Substitutions in a minibinder against a SnoaL-like domain-containing protein

The target was a SnoaL-like domain-containing protein, with this sequence: MTSRGAPRGLEGGSHRNTAGGAIVTSPRDVVLNAWKTFSSRDPERIAALFAEDAEWIAPKGNATAIALDHTDHMKGSHQIGRFIAQEMHRLFSEIDIAFRGVYVDGDVVIVEERMRATLPGGKPYENEYCFVFEVVGDRIRQVREYMDTRKGWRMVFDEGL

The starting design was a minibinder of 63 residues: MDMPTEREIDIVREAARLAKEATTVEQVQRAKRELRQRNAGAPAQFKRIASDKFERRIAELRQ

This is the structural model for those sequences.
């Protein structure tokens, strides 16, 4: 029931800056809106959140990349959109995200989260993540993803449970 | 046996690449045998992960 993409702990609403009748979205709001949109399962809508040449950099050889036969360094908004909307769900079902913190320094937004999910065969998955977002204008230009890589490997590949 | 080395990661990524490139069950089985021979000393977990890539591909080709 809680497999929707929107994390728990995220307060509703967005911050708006008004200048002469135009709305200027803050870097924080860009990133929080992206998290909401990830649950849409729509690769085009998700790709639109990113600069065309955006990159998503995850730890080399991380368990998700290995299990999905996928790169750990995504390049381009469309590759990112397809991964988030479609490809990652071959590994993770019933995704449940809880925010632990959101921090802002200028155009950099840092998100800490706990993710729970169900792996193939019904095995539980849980890990802690930290994402560093670099925003340019109203779009994400780079994401650097960090997680407990040892825990990820053990949960995905160790037999048991 | 918790953290994979870069060589161990390369083994499982090579298995995935070879499985994807193969278009017949026979090609998959040959690639599996050759990769296993090259990496006979690798820890069992990585050999199992690599083997699973080939077995999944065989199942796909038989569909």
């Amino acid at each position: 029931m809680t497999s929707r993409g929107a994390p728990r702990g995220l307060e509703g609403g967005s911050h708006r800056n008004t200048a002469g009748g135009a709305i200027v979205t803050s870097p924080r709001d860009v990133v929080l809106n992206a998290w909401k949109t990830f649950s849409s399962r729509d690769p085009e809508r998700i790709a639109a959140l990113f600069a065309e040449d955006a990159e998503w950099i995850a730890p080399k050889g991380n368990a998700t990349a290995i299990a999905l036969d996928h790169t750990d360094h995504m390049k381009g908004s469309h590759q990112i959109g397809r991964f988030i909307a479609q490809e990652m769900h071959r590994l993770f079902s019933e995704i449940d995200i809880a925010f632990r913190g959101v921090y802002v320094d200028g155009d950099v937004v840092i998100v800490e989260e706990r993710m729970r999910a169900t792996l193939p065969g019904g095995k539980p998955y849980e890990n802690e993540y930290c994402f560093v977002f670099e925003v340019v204008g109203d779009r994400i230009r780079q994401v650097r993803e960090y997680m407990d890589t040892r825990k990820g490997w053990r949960m995905v590949f160790d037999e048991g449970l | 046996m918790d953290m994979p080395t870069e060589r161990e990661i390369d083994i499982v990524r090579e298995a995935a690449r070879l499985a994807k490139e193969a278009t017949t069950v026979e090609q998959v089985q040959r690639a599996k045998r050759e990769l296993r021979q090259r990496n006979a000393g690798a820890p069992a977990q990585f050999k199992r992960i690599a083997s699973d890539k080939f077995e999944r591909r065989i199942a796909e080709l038989r569909q």

All structures and binding effects described here were predicted by computation, and experiments might show something different.

The first round changed the binder's isoleucine 49 to phenylalanine. Had this gone ahead, the starting design would have been by far the better binder, according to the prediction. Ile49, in helix 3, had rested against the target's Trp153 and Phe157, whereas the variant could not be placed reliably on the target. A rigid ring may have been too bulky beside those aromatic residues. The starting sequence remained the working design.

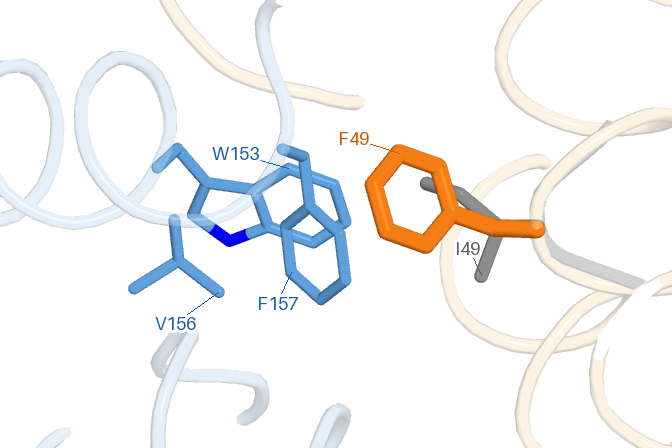
Isoleucine 49 to phenylalanine, with the variant laid onto the earlier design's pose, showing the old side chain in gray, the new one in orange and the target's Trp153, Val156 and Phe157 in blue. Dashes in these pictures mark polar contacts in a single prediction; the text counts only contacts that most of the models share.

Round two changed arginine 13 to tyrosine in helix 1, and the predicted effect on binding was unfavorable. Arg13 had lain against the target's Ile66, hydrogen-bonded to the backbone of His70 and formed a salt bridge with Asp72. No dependable arrangement emerged for the variant, so the tyrosine's contacts were unknown. Losing the positive charge opposite Asp72 was a plausible cost in this design, and arginine was retained.

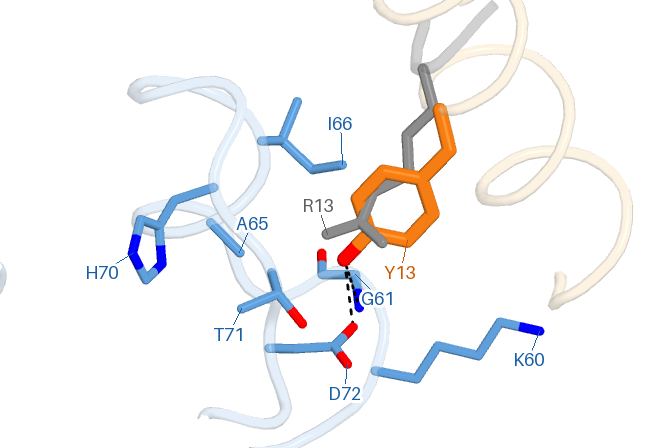
Arginine 13 to tyrosine, with target residues including Ile66, His70 and Asp72.

In round three, the variant with valine 12 to tryptophan showed poorer predicted binding. Val12, in helix 1, had made a hydrophobic contact with the target's Ile66. The variant's position on the target was uncertain, but the much larger indole may have been hard to accommodate where a small branched side chain had sat. The substitution was dropped.

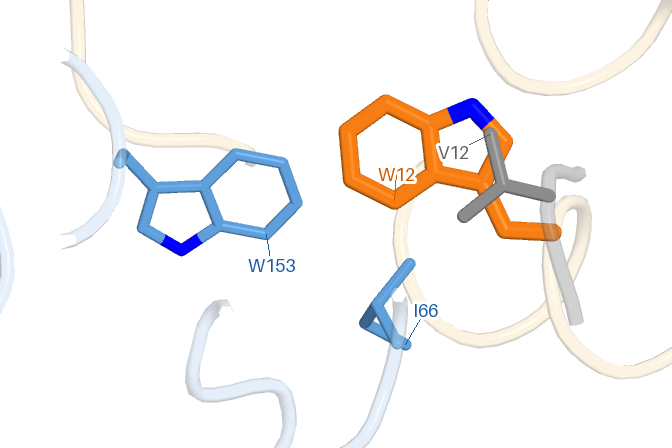
Valine 12 to tryptophan, with the target's Ile66 and Trp153.

Round four changed methionine 1 to serine. If adopted, this was expected to roughly match the working design as a binder. Met1, at the tip of the binder's N-terminal loop, had had no consistent partner. Ser1 made a hydrogen bond through its backbone to the target's Arg150 and also bonded to Asp158, while the binder's Gln45 gained a hydrogen bond to the target's Trp153. Such bonds at a flexible chain end may do little more than replace bonds to water. The working design stayed as it was.

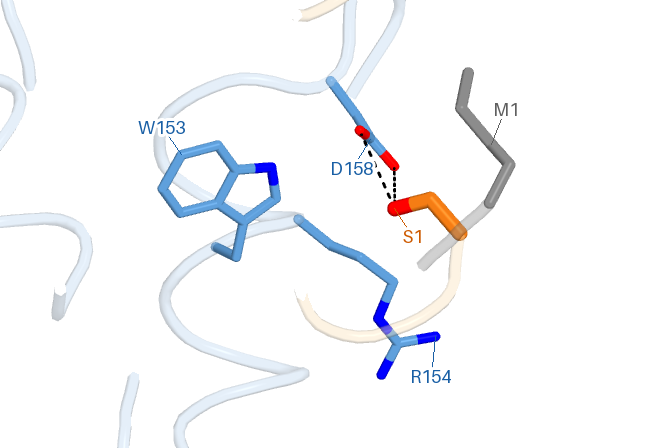
Methionine 1 to serine, with the target's Trp153, Arg154 and Asp158.

Round five combined methionine 1 to serine, glutamate 6 to aspartate and valine 12 to leucine. The computed effect on binding was strongly favorable. Ser1 now hydrogen-bonded to the target's Asp158 through both backbone and side chain, and Asp6, in helix 1, only grazed the target's Lys60, as glutamate had. Leu12 kept valine's contact with the target's Ile66 and also reached Trp153, to which the binder's Gln45 again gained a hydrogen bond.

Leucine may have been long enough to span those hydrophobic residues without the bulk of tryptophan. Serine alone had made little difference, but neither of the other substitutions was tried separately, so the credit belonged to the combination. All three entered the working design.

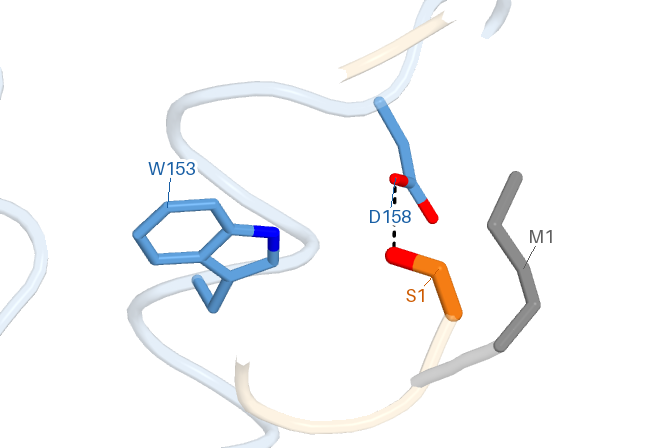
Methionine 1 to serine, with the target's Trp153 and Asp158.

In round six, a variant carrying aspartate 2 to serine, arginine 13 to methionine and glutamine 45 to isoleucine showed much poorer modelled binding. In the loop, Ser2 gave up a salt bridge with the target's Arg150 and merely brushed Trp153. Met13 lost arginine's bonds to the target's His70 and Asp72, keeping only faint contact with Ile66 and Asp72. In helix 3, Ile45 lay against the target's Phe157 but could not reproduce glutamine's hydrogen bonds to Trp153, Asp158 and the Phe157 backbone. The binder's Arg48 also stopped packing against the target's Glu159. Removing so much polar pairing probably explained the result, though the cost could not be divided among the substitutions. None was kept.

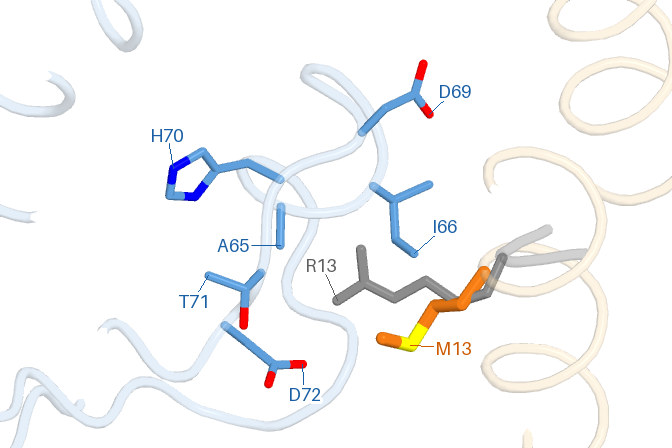
Arginine 13 to methionine, with target residues including Ile66, His70 and Asp72.

Round seven changed arginine 36 to leucine in helix 2. With this substitution in place, the variant was predicted to outperform the working design as a binder. Neither residue made a lasting contact with the target, so the contacts did not explain the gain. Leucine may have helped the binder's own fold. It was carried forward.

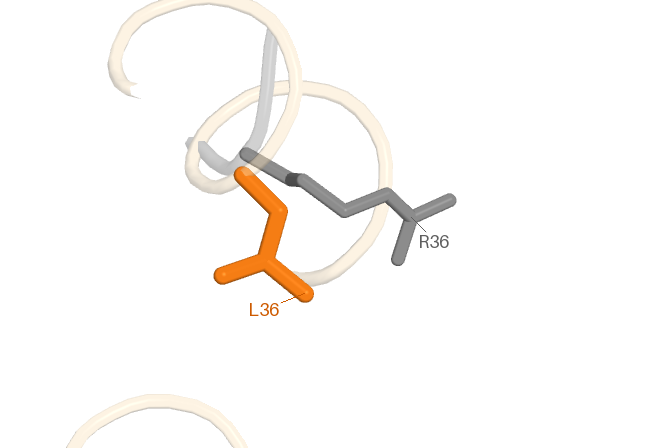
Arginine 36 to leucine, with no target residue near enough to be drawn.

Round eight changed isoleucine 11 to methionine in helix 1, with an essentially neutral predicted effect on binding. Neither side chain engaged the target consistently. Elsewhere, a salt bridge with the target's Lys60 passed from the binder's Asp10 to its Asp6. The binder's Phe46 gained packing against the target's Trp153, while its Gln45 lost packing against the target's Phe157. These exchanges may have balanced out, and isoleucine stayed.

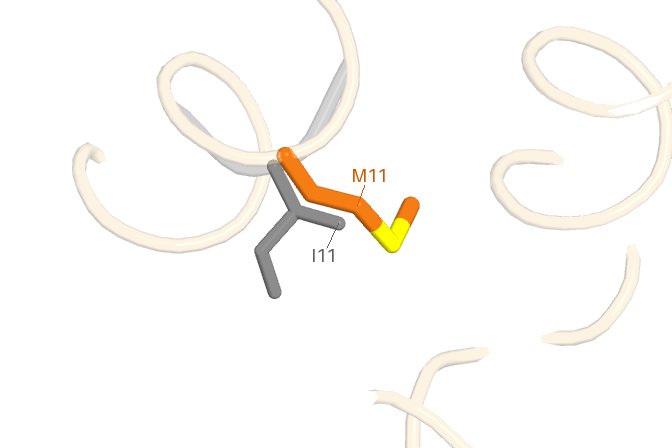
Isoleucine 11 to methionine, with no target residue close enough to appear.

In round nine, the methionine 3 to phenylalanine variant showed better predicted binding. From the N-terminal loop, Met3 had touched the target's Thr149, Arg150 and Trp153. Phe3 kept Thr149 and Trp153, left Arg150 and reached Gly61 and Asn62 in a target loop. The flat ring appeared to suit the space between that loop and the target's helix, resting on both at once. Phe3 joined the working design.

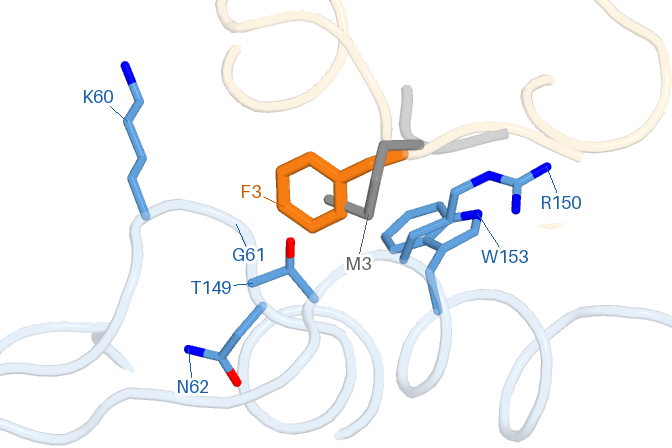
Methionine 3 to phenylalanine, with target residues including Gly61, Asn62, Thr149 and Trp153.

Round ten changed aspartate 10 to glutamine in helix 1. Had it gone ahead, predicted binding would have about equalled that of the working design. Asp10 had formed a salt bridge with the target's Lys60, and the uncharged Gln10 found no regular partner. That bridge therefore seemed to contribute little, as is common for charge pairs exposed to water. The substitution was not taken up.

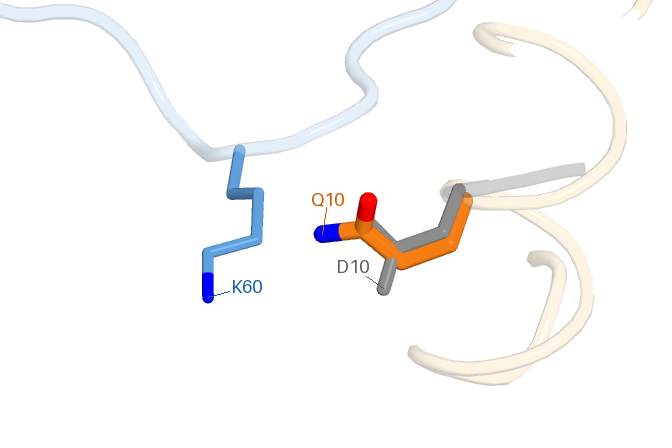
Aspartate 10 to glutamine, with the target's Lys60.

Round eleven tried arginine 13 to tyrosine on the current working design, and the computed effect on binding was about neutral. Tyr13 kept the contact with the target's Ile66, lay against Asp72 with a hydrogen bond in place of the salt bridge, and bonded to the backbone of Gly61 instead of His70. The binder's Lys53 lost its packing against the target's Asp69. The same substitution had been unfavorable in round two, so the changes adopted since may have held the binder well enough for tyrosine to make alternative contacts. Arg13 remained.

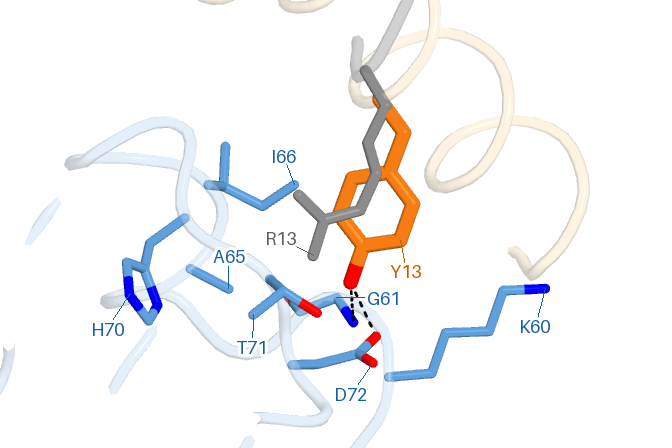
Arginine 13 to tyrosine, with target residues including Gly61, Ile66, His70 and Asp72.

In round twelve, the proline 4 to tryptophan variant showed far poorer predicted binding. Both residues sat against the target's Trp153, but the rest of the binder's loop suffered. Ser1 lost a hydrogen bond to the target's Asp158, Asp2 its salt bridge with the target's Arg150, and Phe3 its contact with the target's Gly61. Proline restricts the backbone and probably kept these neighbors in position, although the bulk of tryptophan could also have displaced them. Proline was retained.

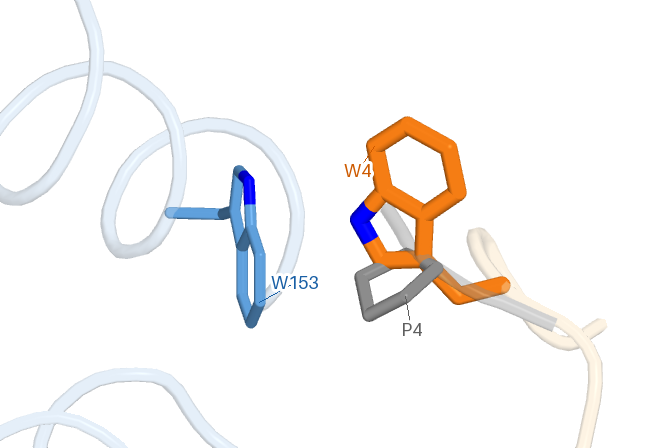
Proline 4 to tryptophan, with the target's Trp153.

Round thirteen changed phenylalanine 46 to isoleucine in helix 3. If adopted, this was expected to give a better binder than the working design. Phe46 had leaned on the target's Trp153 in the starting design but no longer held a consistent contact, and Ile46 only skimmed that residue. The salt bridge between the binder's Asp10 and the target's Lys60 disappeared, again suggesting that it was dispensable. The contacts offered no clear reason for the improvement. Ile46 was carried forward.

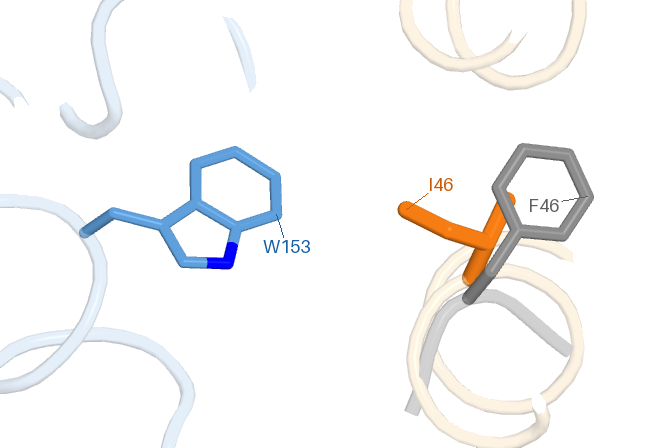
Phenylalanine 46 to isoleucine, with the target's Trp153.

Round fourteen combined isoleucine 9 to valine, alanine 16 to methionine and isoleucine 49 to valine, with an unfavorable predicted effect on binding. In helix 1, Val9 still met the target's Lys60 and Gly61, and Met16 still met its Asp69. The shorter Val49 kept the target's Phe157 but no longer reached Trp153. The binder's Phe3 lost Trp153 as well, while its Asp10 regained the bridge to the target's Lys60. Thinner packing around Trp153 was a likely cause, though no substitution was isolated. All three were set aside.

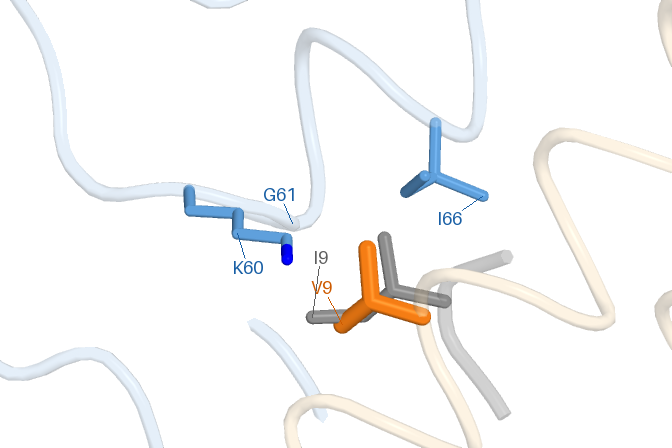
Isoleucine 9 to valine, with the target's Lys60, Gly61 and Ile66.

In round fifteen, the proline 4 to tyrosine variant showed much weaker modelled binding. Tyr4 preserved the contact with the target's Trp153, and new packing appeared from the binder's Phe3 and Ile9 to the target's Arg150 and Trp153, respectively. However, Ser1 lost its hydrogen bonds to the target's Asp158, and Phe3 left the target's Gly61. As with tryptophan, a large aromatic residue in place of proline seemed to disturb the surrounding loop. The working design was unchanged.

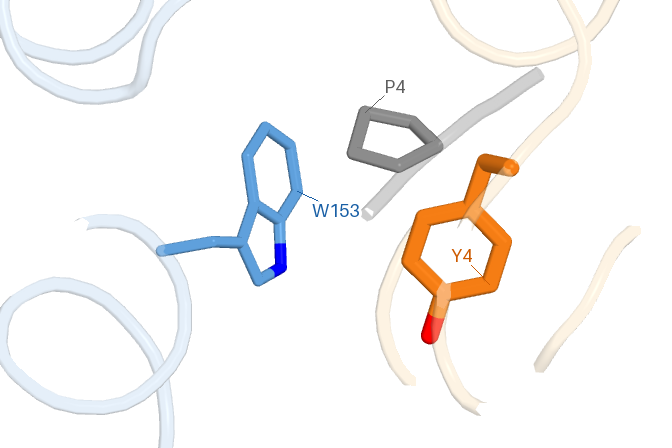
Proline 4 to tyrosine, with the target's Trp153.

Round sixteen combined phenylalanine 3 to aspartate, glutamine 45 to arginine and lysine 53 to arginine. Had these gone ahead, predicted binding would have fallen far below that of the working design. Asp3 touched the target's Thr149 and hydrogen-bonded to it and to the Arg150 backbone, but lost Gly61, Asn62 and Trp153. Arg45 stayed against the target's Trp153, trading glutamine's hydrogen bonds for a salt bridge with Asp158. Arg53, in helix 3, bonded to the backbone of the target's Ala67 as well as Ile66, but lost lysine's packing and salt bridge with Asp69. The binder's Ser1 gained contact with the target's Arg154 and lost its backbone bond to Asp158. The new polar contacts apparently could not replace what was removed, though no single substitution could be blamed. None was kept.

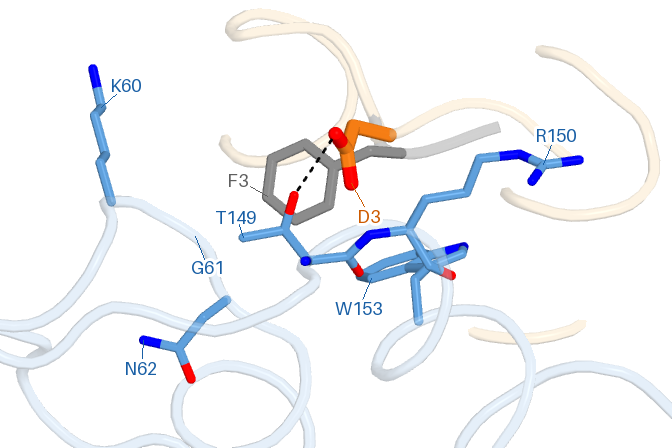
Phenylalanine 3 to aspartate, with target residues including Gly61, Thr149, Arg150 and Trp153.

The best design overall was the working design from round thirteen, which had a confidently modelled interface and was predicted to bind far better than the start. It carried methionine 1 to serine, methionine 3 to phenylalanine, glutamate 6 to aspartate, valine 12 to leucine, arginine 36 to leucine and phenylalanine 46 to isoleucine.

Its sequence was: SDFPTDREIDILREAARLAKEATTVEQVQRAKRELLQRNAGAPAQIKRIASDKFERRIAELRQ

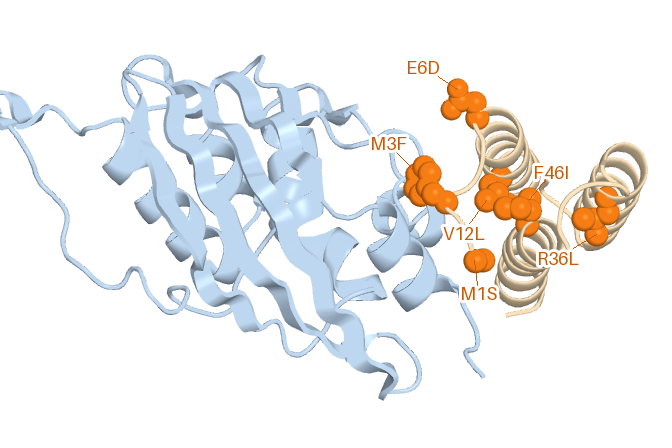
The whole final complex, with the target in pale blue, the binder in pale orange and the side chains that differ from the start as orange spheres.

The predictions favored a binder that covered the target's Trp153, Phe157, Ile66 and Gly61 loop with hydrophobic side chains of suitable size. On the binder, that meant an aromatic ring at position 3, proline at 4, leucine at 12 and isoleucine at 9 and 49. Leucine at 36 and isoleucine at 46 were also preferred, despite little or no target contact. Around this center, the favored design paired its Ser1 and Gln45 with the target's Asp158 through hydrogen bonds. It also matched charges, setting Asp2 against the target's Arg150, and Arg13, Arg48, Lys53 and Arg56 against the target's acidic Asp72, Glu159 and Asp69, although most of these pairings were not tested individually.

The predictions disfavored large aromatic residues at binder positions 4, 12 and 49, along with combinations that thinned the packing on the target's Trp153 or stripped away the polar pairings. They tolerated tyrosine at 13 only in a later design, and gave little reason to pursue a salt bridge with the target's Lys60.